The starting design was an antibody Fv directed at a bacterial RNA-binding S4 domain-containing protein.

Target sequence: MMDIPIRDEVIRLGQFLKLANLIDSGSEAKAVIADGSVQVNGEVETRRGRQLRVDDVVTVGGQSARVIAE

Starting design: VH: QVQLVESGGGVVRPGRSLRLSCAASGFTLSKYDMNWVRQAPGKGLEWVAYIQTDASVVYYRDSVKGRFTISRDDSKNTLYLQMNSLRTEDTAVYYCARGLQLPYKGKVLNSGMDVWGLGTTVTVSS VL: DIVMTQSPLSLSVTPGEPASISCRSSQSLLAYNGFNFLDWYLQKPGHSPQLLIYLASNRASGVPDRFSGSGSGTEYTLKISRVEAEDVGVYYCMQSFLVPRTFGQGTKLEIK

Predicted structure:
């Protein structure tokens, strides 16, 4: 599992997917999230604006990344 | 030789607790995600719990949440399942299983379960 | 939860003949990265399950090449080109796309 530092207290799910290289571009994030392909802490998340904080875990396509502090 | 061996099964009354152990040999447990899968008598396979290499990341099937705790002690190369408030519906053979890990784009892709233990039998009856 | 439906639930095959088992998922198992998160397992009588196929079409180590997997999205097939006596057991598909991971009901293969 990858640890991905964020600068702020929160990051939106769509931004995090791109930051962590779990997807190739932001335009694909909306489709991937809406499709039900993304889990946050083991639960499907369909909102690309979902706020993520330190220790949240995002999983897409068999790969996971965790939010950590810078 | 890669192997997983479960222990700690037995016969208990409803409401009691059991702790299952899964001893790994021939590989380093700390490098793998791990699973518990169960099989009720005469029934199919049912996934129970999952723990990532980071032991703080765990998932459970809904019917066991709050009652079961998966954990790992990588210094002992051992996976655990603490089962509290056992119910007759928990009666099954319990298997531990190693998560399949594949290299992908410089990272690890996790899928499936490539090594399974021998199973340990848990019977919950009054 | 993703429901996995296998068919047939039981089949009886003459040795040397082909066999085919289908698995359908209640939603797509095709991830953004192009992988289908569908596995096949065999549980021989009296034994633990063993992995046969991972990511829909890849044979696990030590699995004979008479076993093959195919499919994408919501429909997947396991084929055995020539059934042997050692192939007897129950075959399960499983999805690892979402939590909770879920199995099909199983397909019992017997020799006729």
């Amino acid at each position: 599992m990858m640890d991905i530092p964020i600068r702020d207290e929160v990051i939106r799910l769509g931004q995090f997917l791109k930051l962590a290289n779990l997807i190739d571009s932001g335009s694909e994030a909306k489709a991937v999230i809406a499709d039900g392909s993304v889990q946050v802490n083991g639960e499907v998340e369909t909102r690309r604006g979902r706020q993520l904080r330190v220790d949240d875990v995002v999983t897409v396509g068999g790969q996971s990344a965790r939010v950590i502090a810078e | 030789q890669v192997q997983l061996v479960e222990s700690g099964g037995g016969v208990v009354r409803p409401g009691r607790s059991l702790r299952l152990s899964c001893a790994a040999s021939g590989f380093t447990l700390s490098k793998y995600d791990m699973n518990w899968v169960r099989q009720a008598p005469g029934k199919g396979l049912e996934w129970v719990a999952y723990i990532q290499t980071d032991a703080s990341v765990v998932y459970y099937r809904d019917s066991v949440k709050g009652r079961f705790t998966i954990s790992r002690d990588d210094s002992k190369n051992t996976l655990y399942l603490q089962m509290n408030s056992l119910r007759t519906e928990d009666t099954a053979v319990y298997y531990c299983a190693r998560g399949l890990q594949l290299p992908y784009k410089g990272k690890v892709l996790n899928s499936g379960m490539d090594v399974w233990g021998l199973g340990t039998t848990v019977t919950v009856s009054s | 939860d993703i429901v996995m439906t296998q068919s047939p639930l039981s089949l009886s095959v003459t040795p040397g003949e082909p066999a085919s088992i289908s698995c359908r998922s209640s939603q797509s198992l095709l991830a953004y990265n192009g992988f289908n998160f569908l596995d096949w397992y065999l549980q021989k009588p009296g034994h633990s399950p063993q992995l046969l196929i991972y990511l829909a079409s890849n044979r696990a180590s030590g699995v004979p090449d008479r076993f093959s997997g195919s499919g994408s999205g919501t429909e997947y097939t396991l084929k055995i080109s020539r059934v042997e006596a050692e192939d007897v057991g129950v075959y399960y598909c499983m999805q690892s796309f979402l939590v909770p991971r879920t199995f099909g009901q199983g397909t019992k293969l017997e020799i006729k």

Every structure and binding effect here was a computed estimate, and none was measured. Binder residues carry H: or L: for the heavy or light chain, target residues have no prefix, and numbering is sequential along each chain.

The Fv met the target's Gly61–Gly62 loop with L:Phe37, while L:Asn33 and H:Asn110 hydrogen-bonded to that loop's backbone. CDR-L3 lay along Ser37, Gln39 and Val44. CDR-H2 reached Met1, Asn41 and Gly42, and H:Asp54 formed a salt bridge with Arg66.

## Mutant 1

H:p.Ala55Pro and H:p.Val108Thr were made together. The alanine, in CDR-H2, had no stable target contact, and the valine, in CDR-H3, grazed Gly62 and Gln63. According to the prediction, the pair made the binder better at holding the target, and it became the running best. Contacts at both positions were unchanged, leaving the gain unexplained and attributable to neither substitution alone.

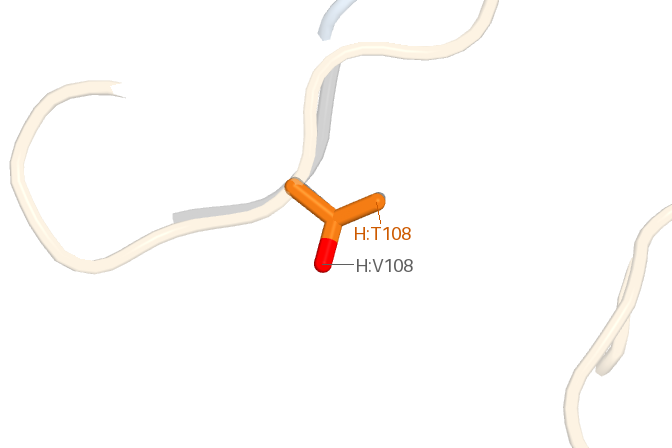
H:p.Val108Thr, with no target residue near enough to draw; close-ups show old side chains gray, new ones orange and target residues blue. In every panel, a dashed line is a polar contact in that particular model; the text follows the consensus of the predictions, so the two can differ.

## Mutant 2

H:p.Gln52His replaced a CDR-H2 hydrogen-bond partner of Ser64, and H:p.Tyr104His a CDR-H3 residue that brushed Gln63. The change hurt predicted binding and was dropped. H:His52 lay against Met1 and bonded to its backbone, while H:His104 found no lasting partner. The H:Asp54–Met1 contact, H:Lys105–Asp24 salt bridge and H:Asn110–Gly62 backbone bond disappeared, which may explain the decline.

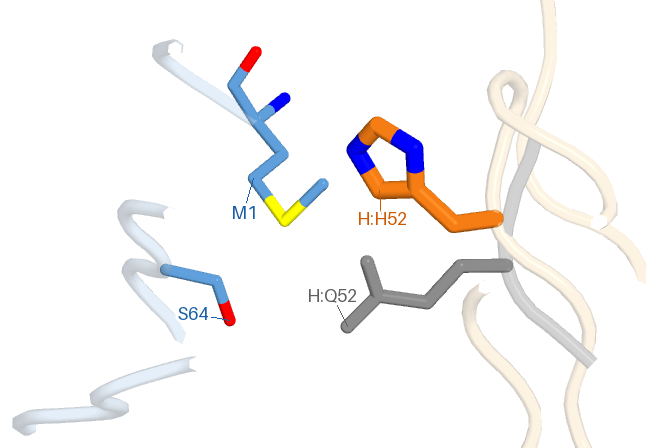
H:p.Gln52His with Met1 and Ser64.

## Mutant 3

L:p.Leu98Phe enlarged the CDR-L3 residue resting on Gln39 and Val44. Predicted affinity showed a steep decline from the running best, so leucine stayed. The complex could not be placed reliably, leaving no contacts to interpret; the rigid ring may have fitted poorly.

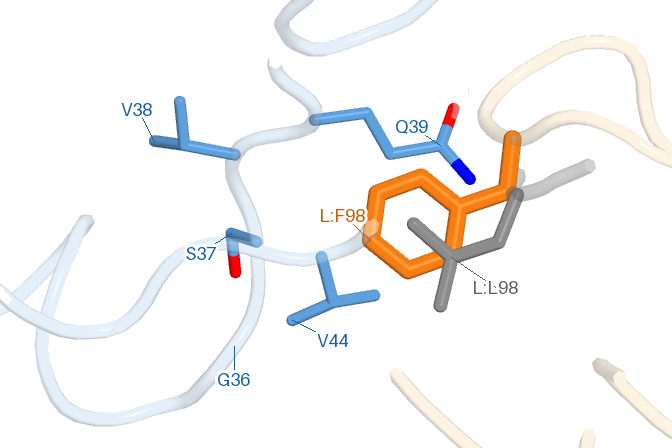
L:p.Leu98Phe with Gly36 through Gln39 and Val44.

## Mutant 4

L:p.Phe97Lys replaced the CDR-L3 ring lying against Ser37. In the prediction, the binder became far better at holding the target, and the substitution was carried forward. Lysine kept the packing and added a hydrogen bond to Ser37, although L:Leu98 lost Val44. A flexible donor probably suited the small polar serine better than a phenyl ring did.

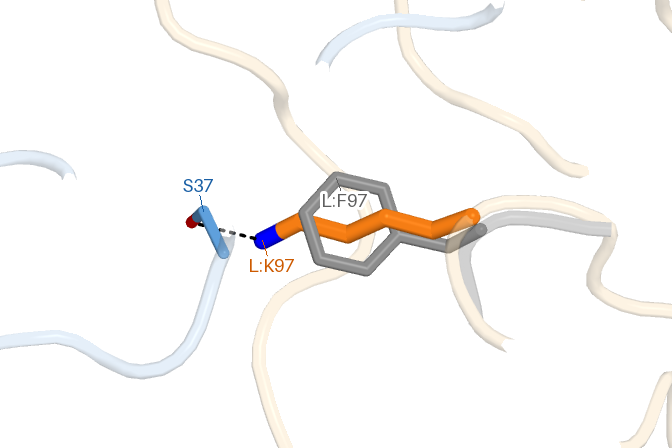
L:p.Phe97Lys with Ser37.

## Mutant 5

H:p.Gln52Phe exchanged the glutamine bonded to Ser64 for a nonpolar ring. The change helped modelled binding and joined the running best. Phenylalanine rested on both Met1 and Ser64, whereas histidine in mutant 2 had reached only Met1. Broader packing, including against the hydrophobic methionine, plausibly outweighed the lost bond.

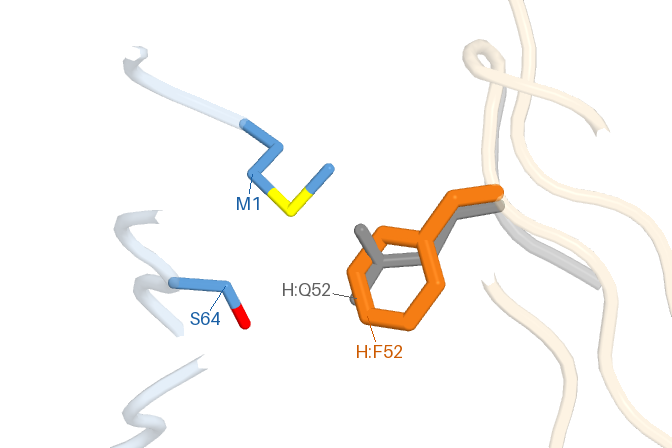
H:p.Gln52Phe with Met1 and Ser64.

## Mutant 6

H:p.Lys107Gly removed a CDR-H3 side chain that touched Met2 and Gln63 and bonded to the Ala20 and Asn21 backbone. Computed affinity showed little departure from the running best, which was retained. Glycine made no persistent contact, but H:Tyr104 settled against Gln63, perhaps compensating.

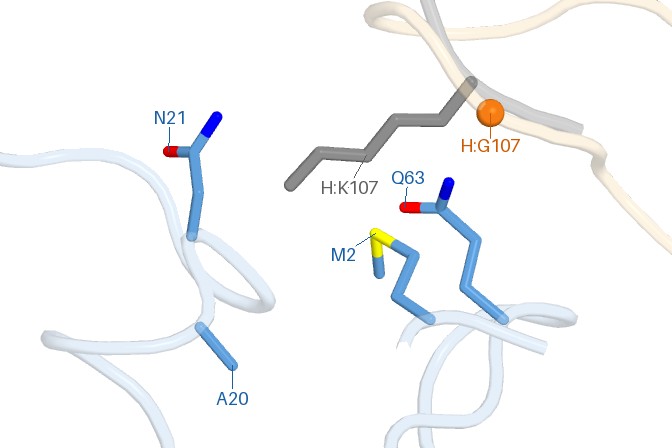
H:p.Lys107Gly with Met2, Ala20, Asn21 and Gln63.

## Mutant 7

H:p.Leu109His altered the CDR-H3 residue sitting on Gly62. The binder was predicted to hold the target less well, and leucine was kept. Histidine touched both Gly62 and Gln63, but the H:Lys105–Asp24 salt bridge was lost. A polar ring may have covered the glycine less snugly than leucine.

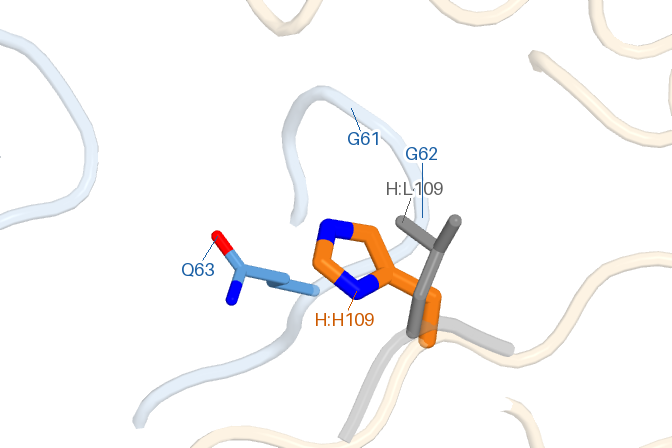
H:p.Leu109His with Gly61, Gly62 and Gln63.

## Mutant 8

L:p.Tyr32Phe removed a hydroxyl in CDR-L1. In the running best, the tyrosine bonded to the Leu22 backbone and lay against Leu22, Ile23, Val32 and Val60. The change was about neutral for predicted binding and was not adopted. Phenylalanine traded Leu22 for Glu28 and kept the others, suggesting that hydrophobic packing mattered more than the hydrogen bond.

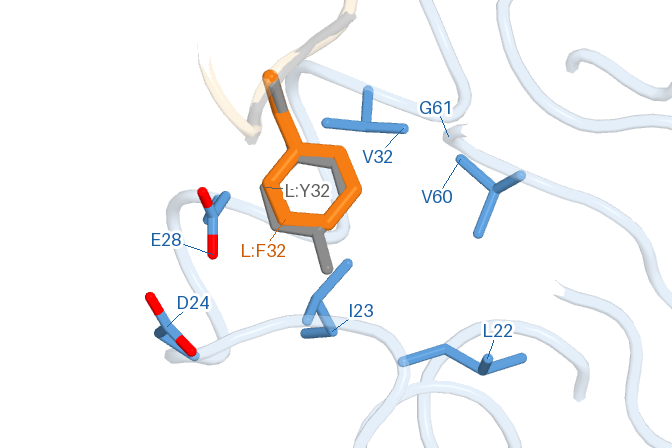
L:p.Tyr32Phe with target residues including Leu22, Ile23, Glu28, Val32 and Val60.

## Mutant 9

L:p.Leu98Lys put a charge where leucine leaned on Gln39. Expected affinity fell far below that of the running best, and the mutant was discarded. Lysine bonded to the Gly36 backbone instead, and H:Tyr59 gained a bond to the Gly42 backbone. However, L:Tyr32 lost its packing against Val60, as did L:Lys97 against Ser37. The new bonds apparently could not replace the close fit.

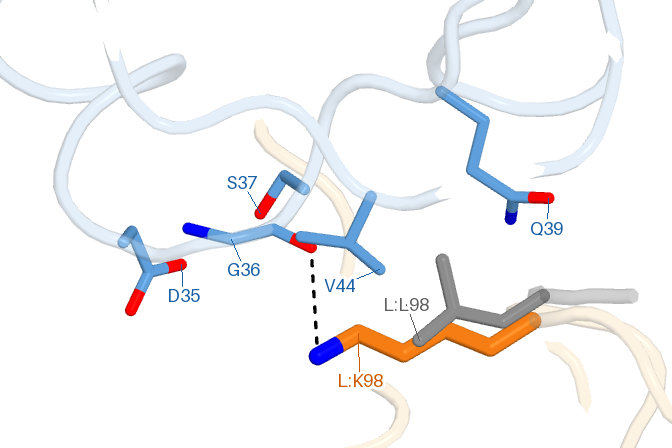
L:p.Leu98Lys with Asp35, Gly36, Ser37, Gln39 and Val44.

## Mutant 10

H:p.Thr108Pro changed the threonine that skimmed Gly62 and Gln63. According to the prediction, the binder was scarcely better or worse at holding the target, so threonine remained. The backbones of H:Pro108 and H:Tyr104 both gained hydrogen bonds to Gln63; why these brought no benefit was unclear.

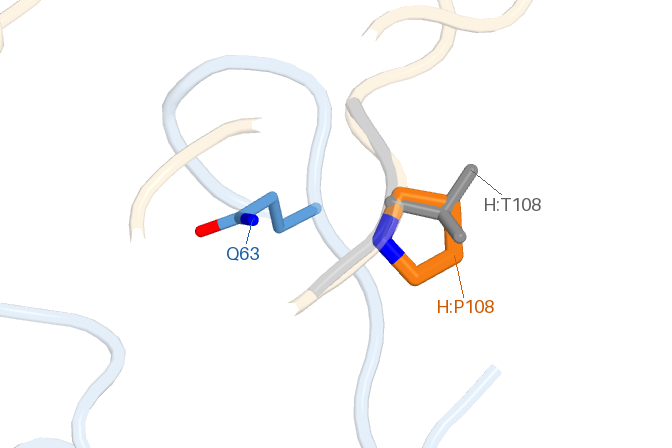
H:p.Thr108Pro with Gln63.

## Mutant 11

L:p.Phe37Ile replaced the CDR-L1 ring covering Gly61 and Gly62. The change badly hurt computed binding and was rejected. Isoleucine reached only Gly61. Glycines leave their backbone exposed, and a flat ring probably covered that surface better than a branched chain.

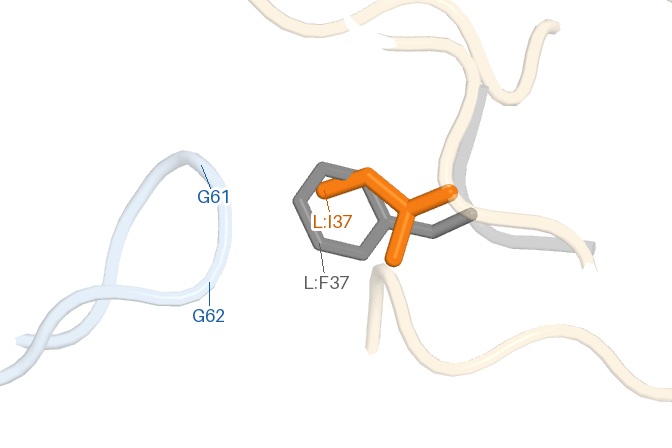
L:p.Phe37Ile with Gly61 and Gly62.

## Mutant 12

H:p.Leu109Phe placed a larger hydrophobe where leucine met Gly62. Modelled affinity declined from the running best, which stood. Like histidine, phenylalanine touched Gly62 and Gln63, suggesting that shape mattered here as well as polarity.

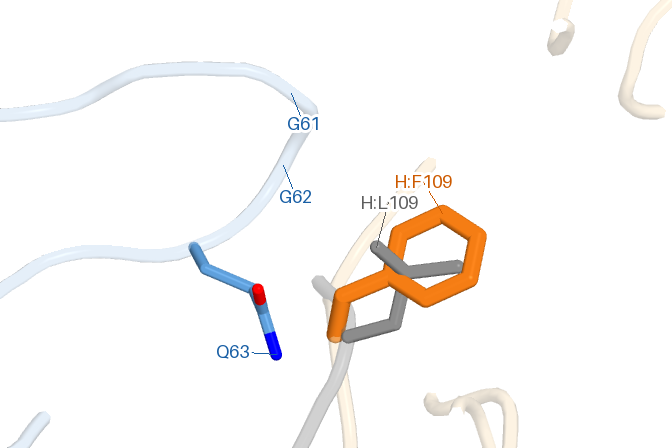
H:p.Leu109Phe with Gly61, Gly62 and Gln63.

## Mutant 13

L:p.Val99Ile lengthened a CDR-L3 residue whose backbone bonded to Gln39. The binder was predicted to hold the target about as well as before, and valine stayed. The bond persisted, presumably because it depended little on the side chain.

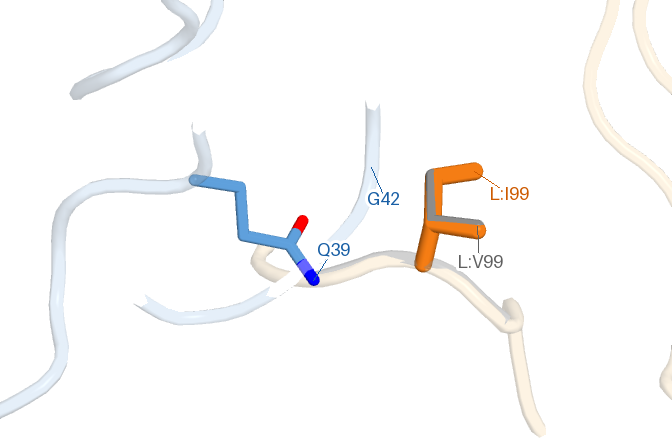
L:p.Val99Ile with Gln39 and Gly42.

## Mutant 14

H:p.Leu109Ser swapped the leucine on Gly62 for a small polar residue. The change hurt predicted binding and was set aside. Serine bonded to the Gly61 backbone but gave up the Gly62 packing. Taken with the two rings, this pointed to a preference for a medium-sized aliphatic chain.

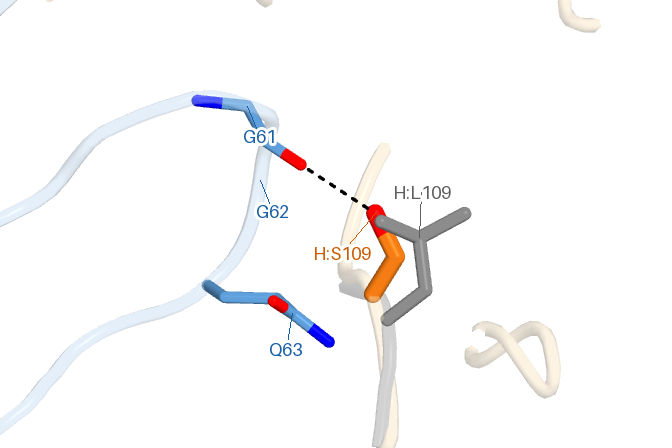
H:p.Leu109Ser with Gly61, Gly62 and Gln63.

## Mutant 15

H:p.Leu29Phe in CDR-H1 and H:p.Val58Thr in CDR-H2 altered residues without consistent target contacts. Computed affinity stayed close to that of the running best, and neither was kept. The new residues did not engage the target either, which likely explained the result.

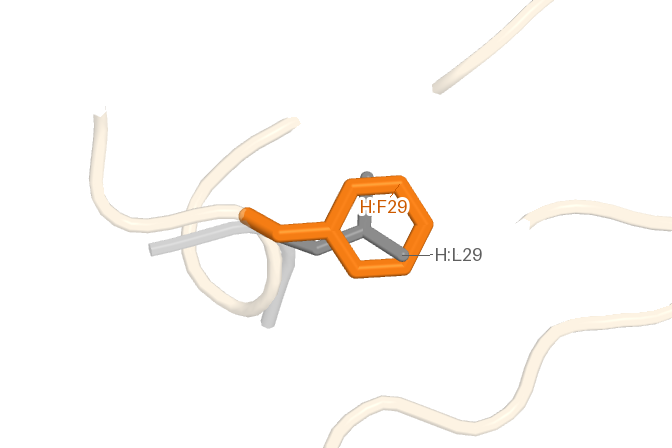
H:p.Leu29Phe, with no target residue near enough to draw.

## Mutant 16

H:p.Val57Glu was paired with L:p.Phe37Leu. The CDR-H2 valine had touched the target's Met1 and Val57, and the phenylalanine Gly61 and Gly62. In the prediction, the binder became far worse at holding the target, and both were dropped.

Glutamate kept the valine's contacts and formed a salt bridge with Arg66, but sat near the like-charged Asp55. L:Leu37 reached only Gly61, which L:Ala31 now also pressed against, and the H:Lys105–Asp24 bridge broke. Given mutant 11, losing the ring was a plausible cause, though the two effects could not be separated.

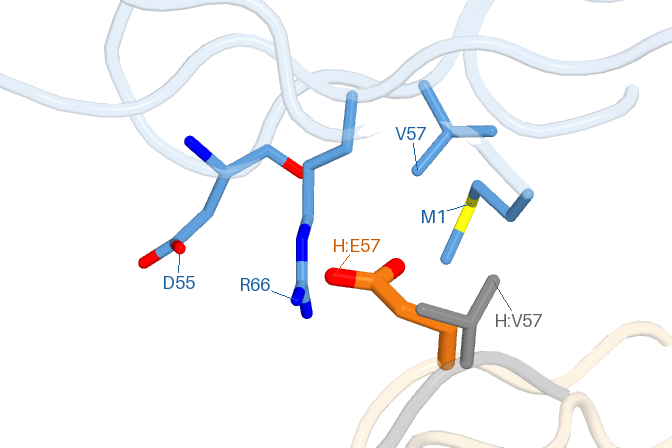
H:p.Val57Glu with the target's Met1, Asp55, Val57 and Arg66.

## Mutant 17

H:p.Lys107Met removed the charge from the residue contacting Met2, Gln63 and the Ala20–Asn21 backbone. The change was roughly neutral for modelled binding, and lysine remained. Methionine kept only Met2. As with glycine, the lysine's hydrogen bonds appeared dispensable, perhaps because they merely replaced bonds to water.

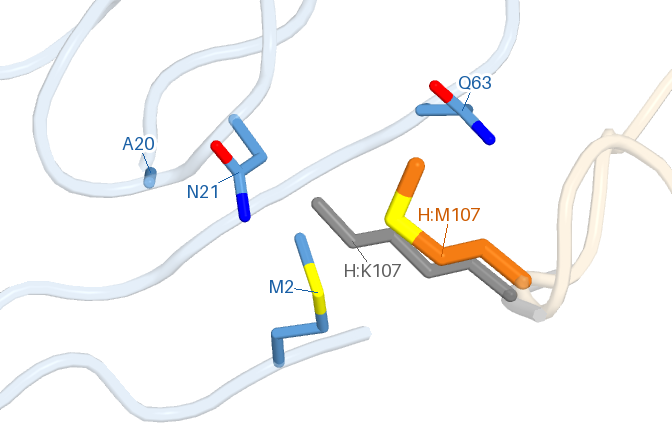
H:p.Lys107Met with Met2, Ala20, Asn21 and Gln63.

## Mutant 18

H:p.Tyr59Ser shortened the CDR-H2 residue lying on Asn41 and Gly42, while L:p.Ala31Ser altered a CDR-L1 residue grazing Gly61. Predicted affinity dropped sharply from the running best, and the pair was rejected. H:Ser59 held no stable contact, whereas L:Ser31 still grazed Gly61. Lost aromatic packing seemed the likelier cause, although neither substitution was tested alone.

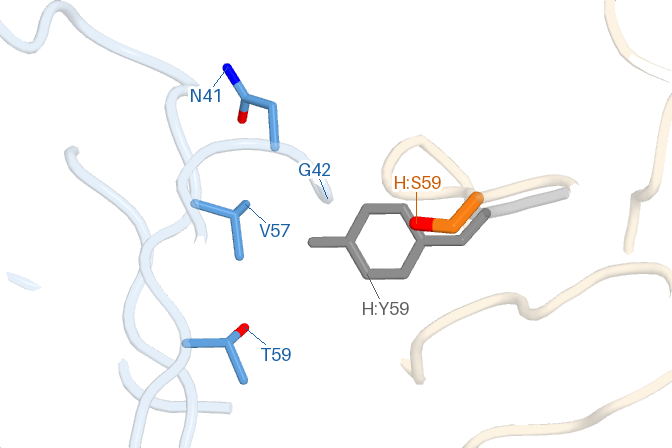
H:p.Tyr59Ser with the target's Asn41, Gly42, Val57 and Thr59.

## Final design

Mutant 5 was the best overall and was predicted to bind far better than the start, with a confidently modelled interface. It carried H:p.Gln52Phe, H:p.Ala55Pro, H:p.Val108Thr and L:p.Phe97Lys.

Final sequence: VH: QVQLVESGGGVVRPGRSLRLSCAASGFTLSKYDMNWVRQAPGKGLEWVAYIFTDPSVVYYRDSVKGRFTISRDDSKNTLYLQMNSLRTEDTAVYYCARGLQLPYKGKTLNSGMDVWGLGTTVTVSS VL: DIVMTQSPLSLSVTPGEPASISCRSSQSLLAYNGFNFLDWYLQKPGHSPQLLIYLASNRASGVPDRFSGSGSGTEYTLKISRVEAEDVGVYYCMQSKLVPRTFGQGTKLEIK

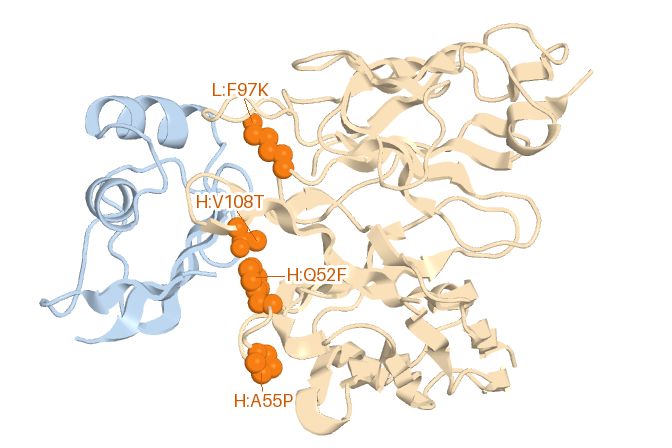
The final complex, with the target pale blue, the binder pale orange and side chains differing from the start as orange spheres.

## What the target wanted

The predictions favored close packing on the target's loops: an aromatic ring at L:37 over Gly61–Gly62, leucine at H:109 on Gly62, leucine at L:98 on Gln39, and probably tyrosine at H:59 over Asn41–Gly42. They also preferred lysine, a flexible hydrogen-bond donor, at L:97 beside Ser37, and phenylalanine at H:52 against Met1 and Ser64. Hydrogen bonds from L:Asn33, L:Val99 and H:Asn110 and salt bridges from H:Asp54 and H:Lys105 accompanied this packing, though their contributions were never isolated.

H:107 tolerated very different side chains, and L:32 did not need its hydroxyl. The predictions disfavored an aliphatic chain at L:37, phenylalanine or lysine at L:98, and rings or serine at H:109, even where the replacement added a contact or hydrogen bond.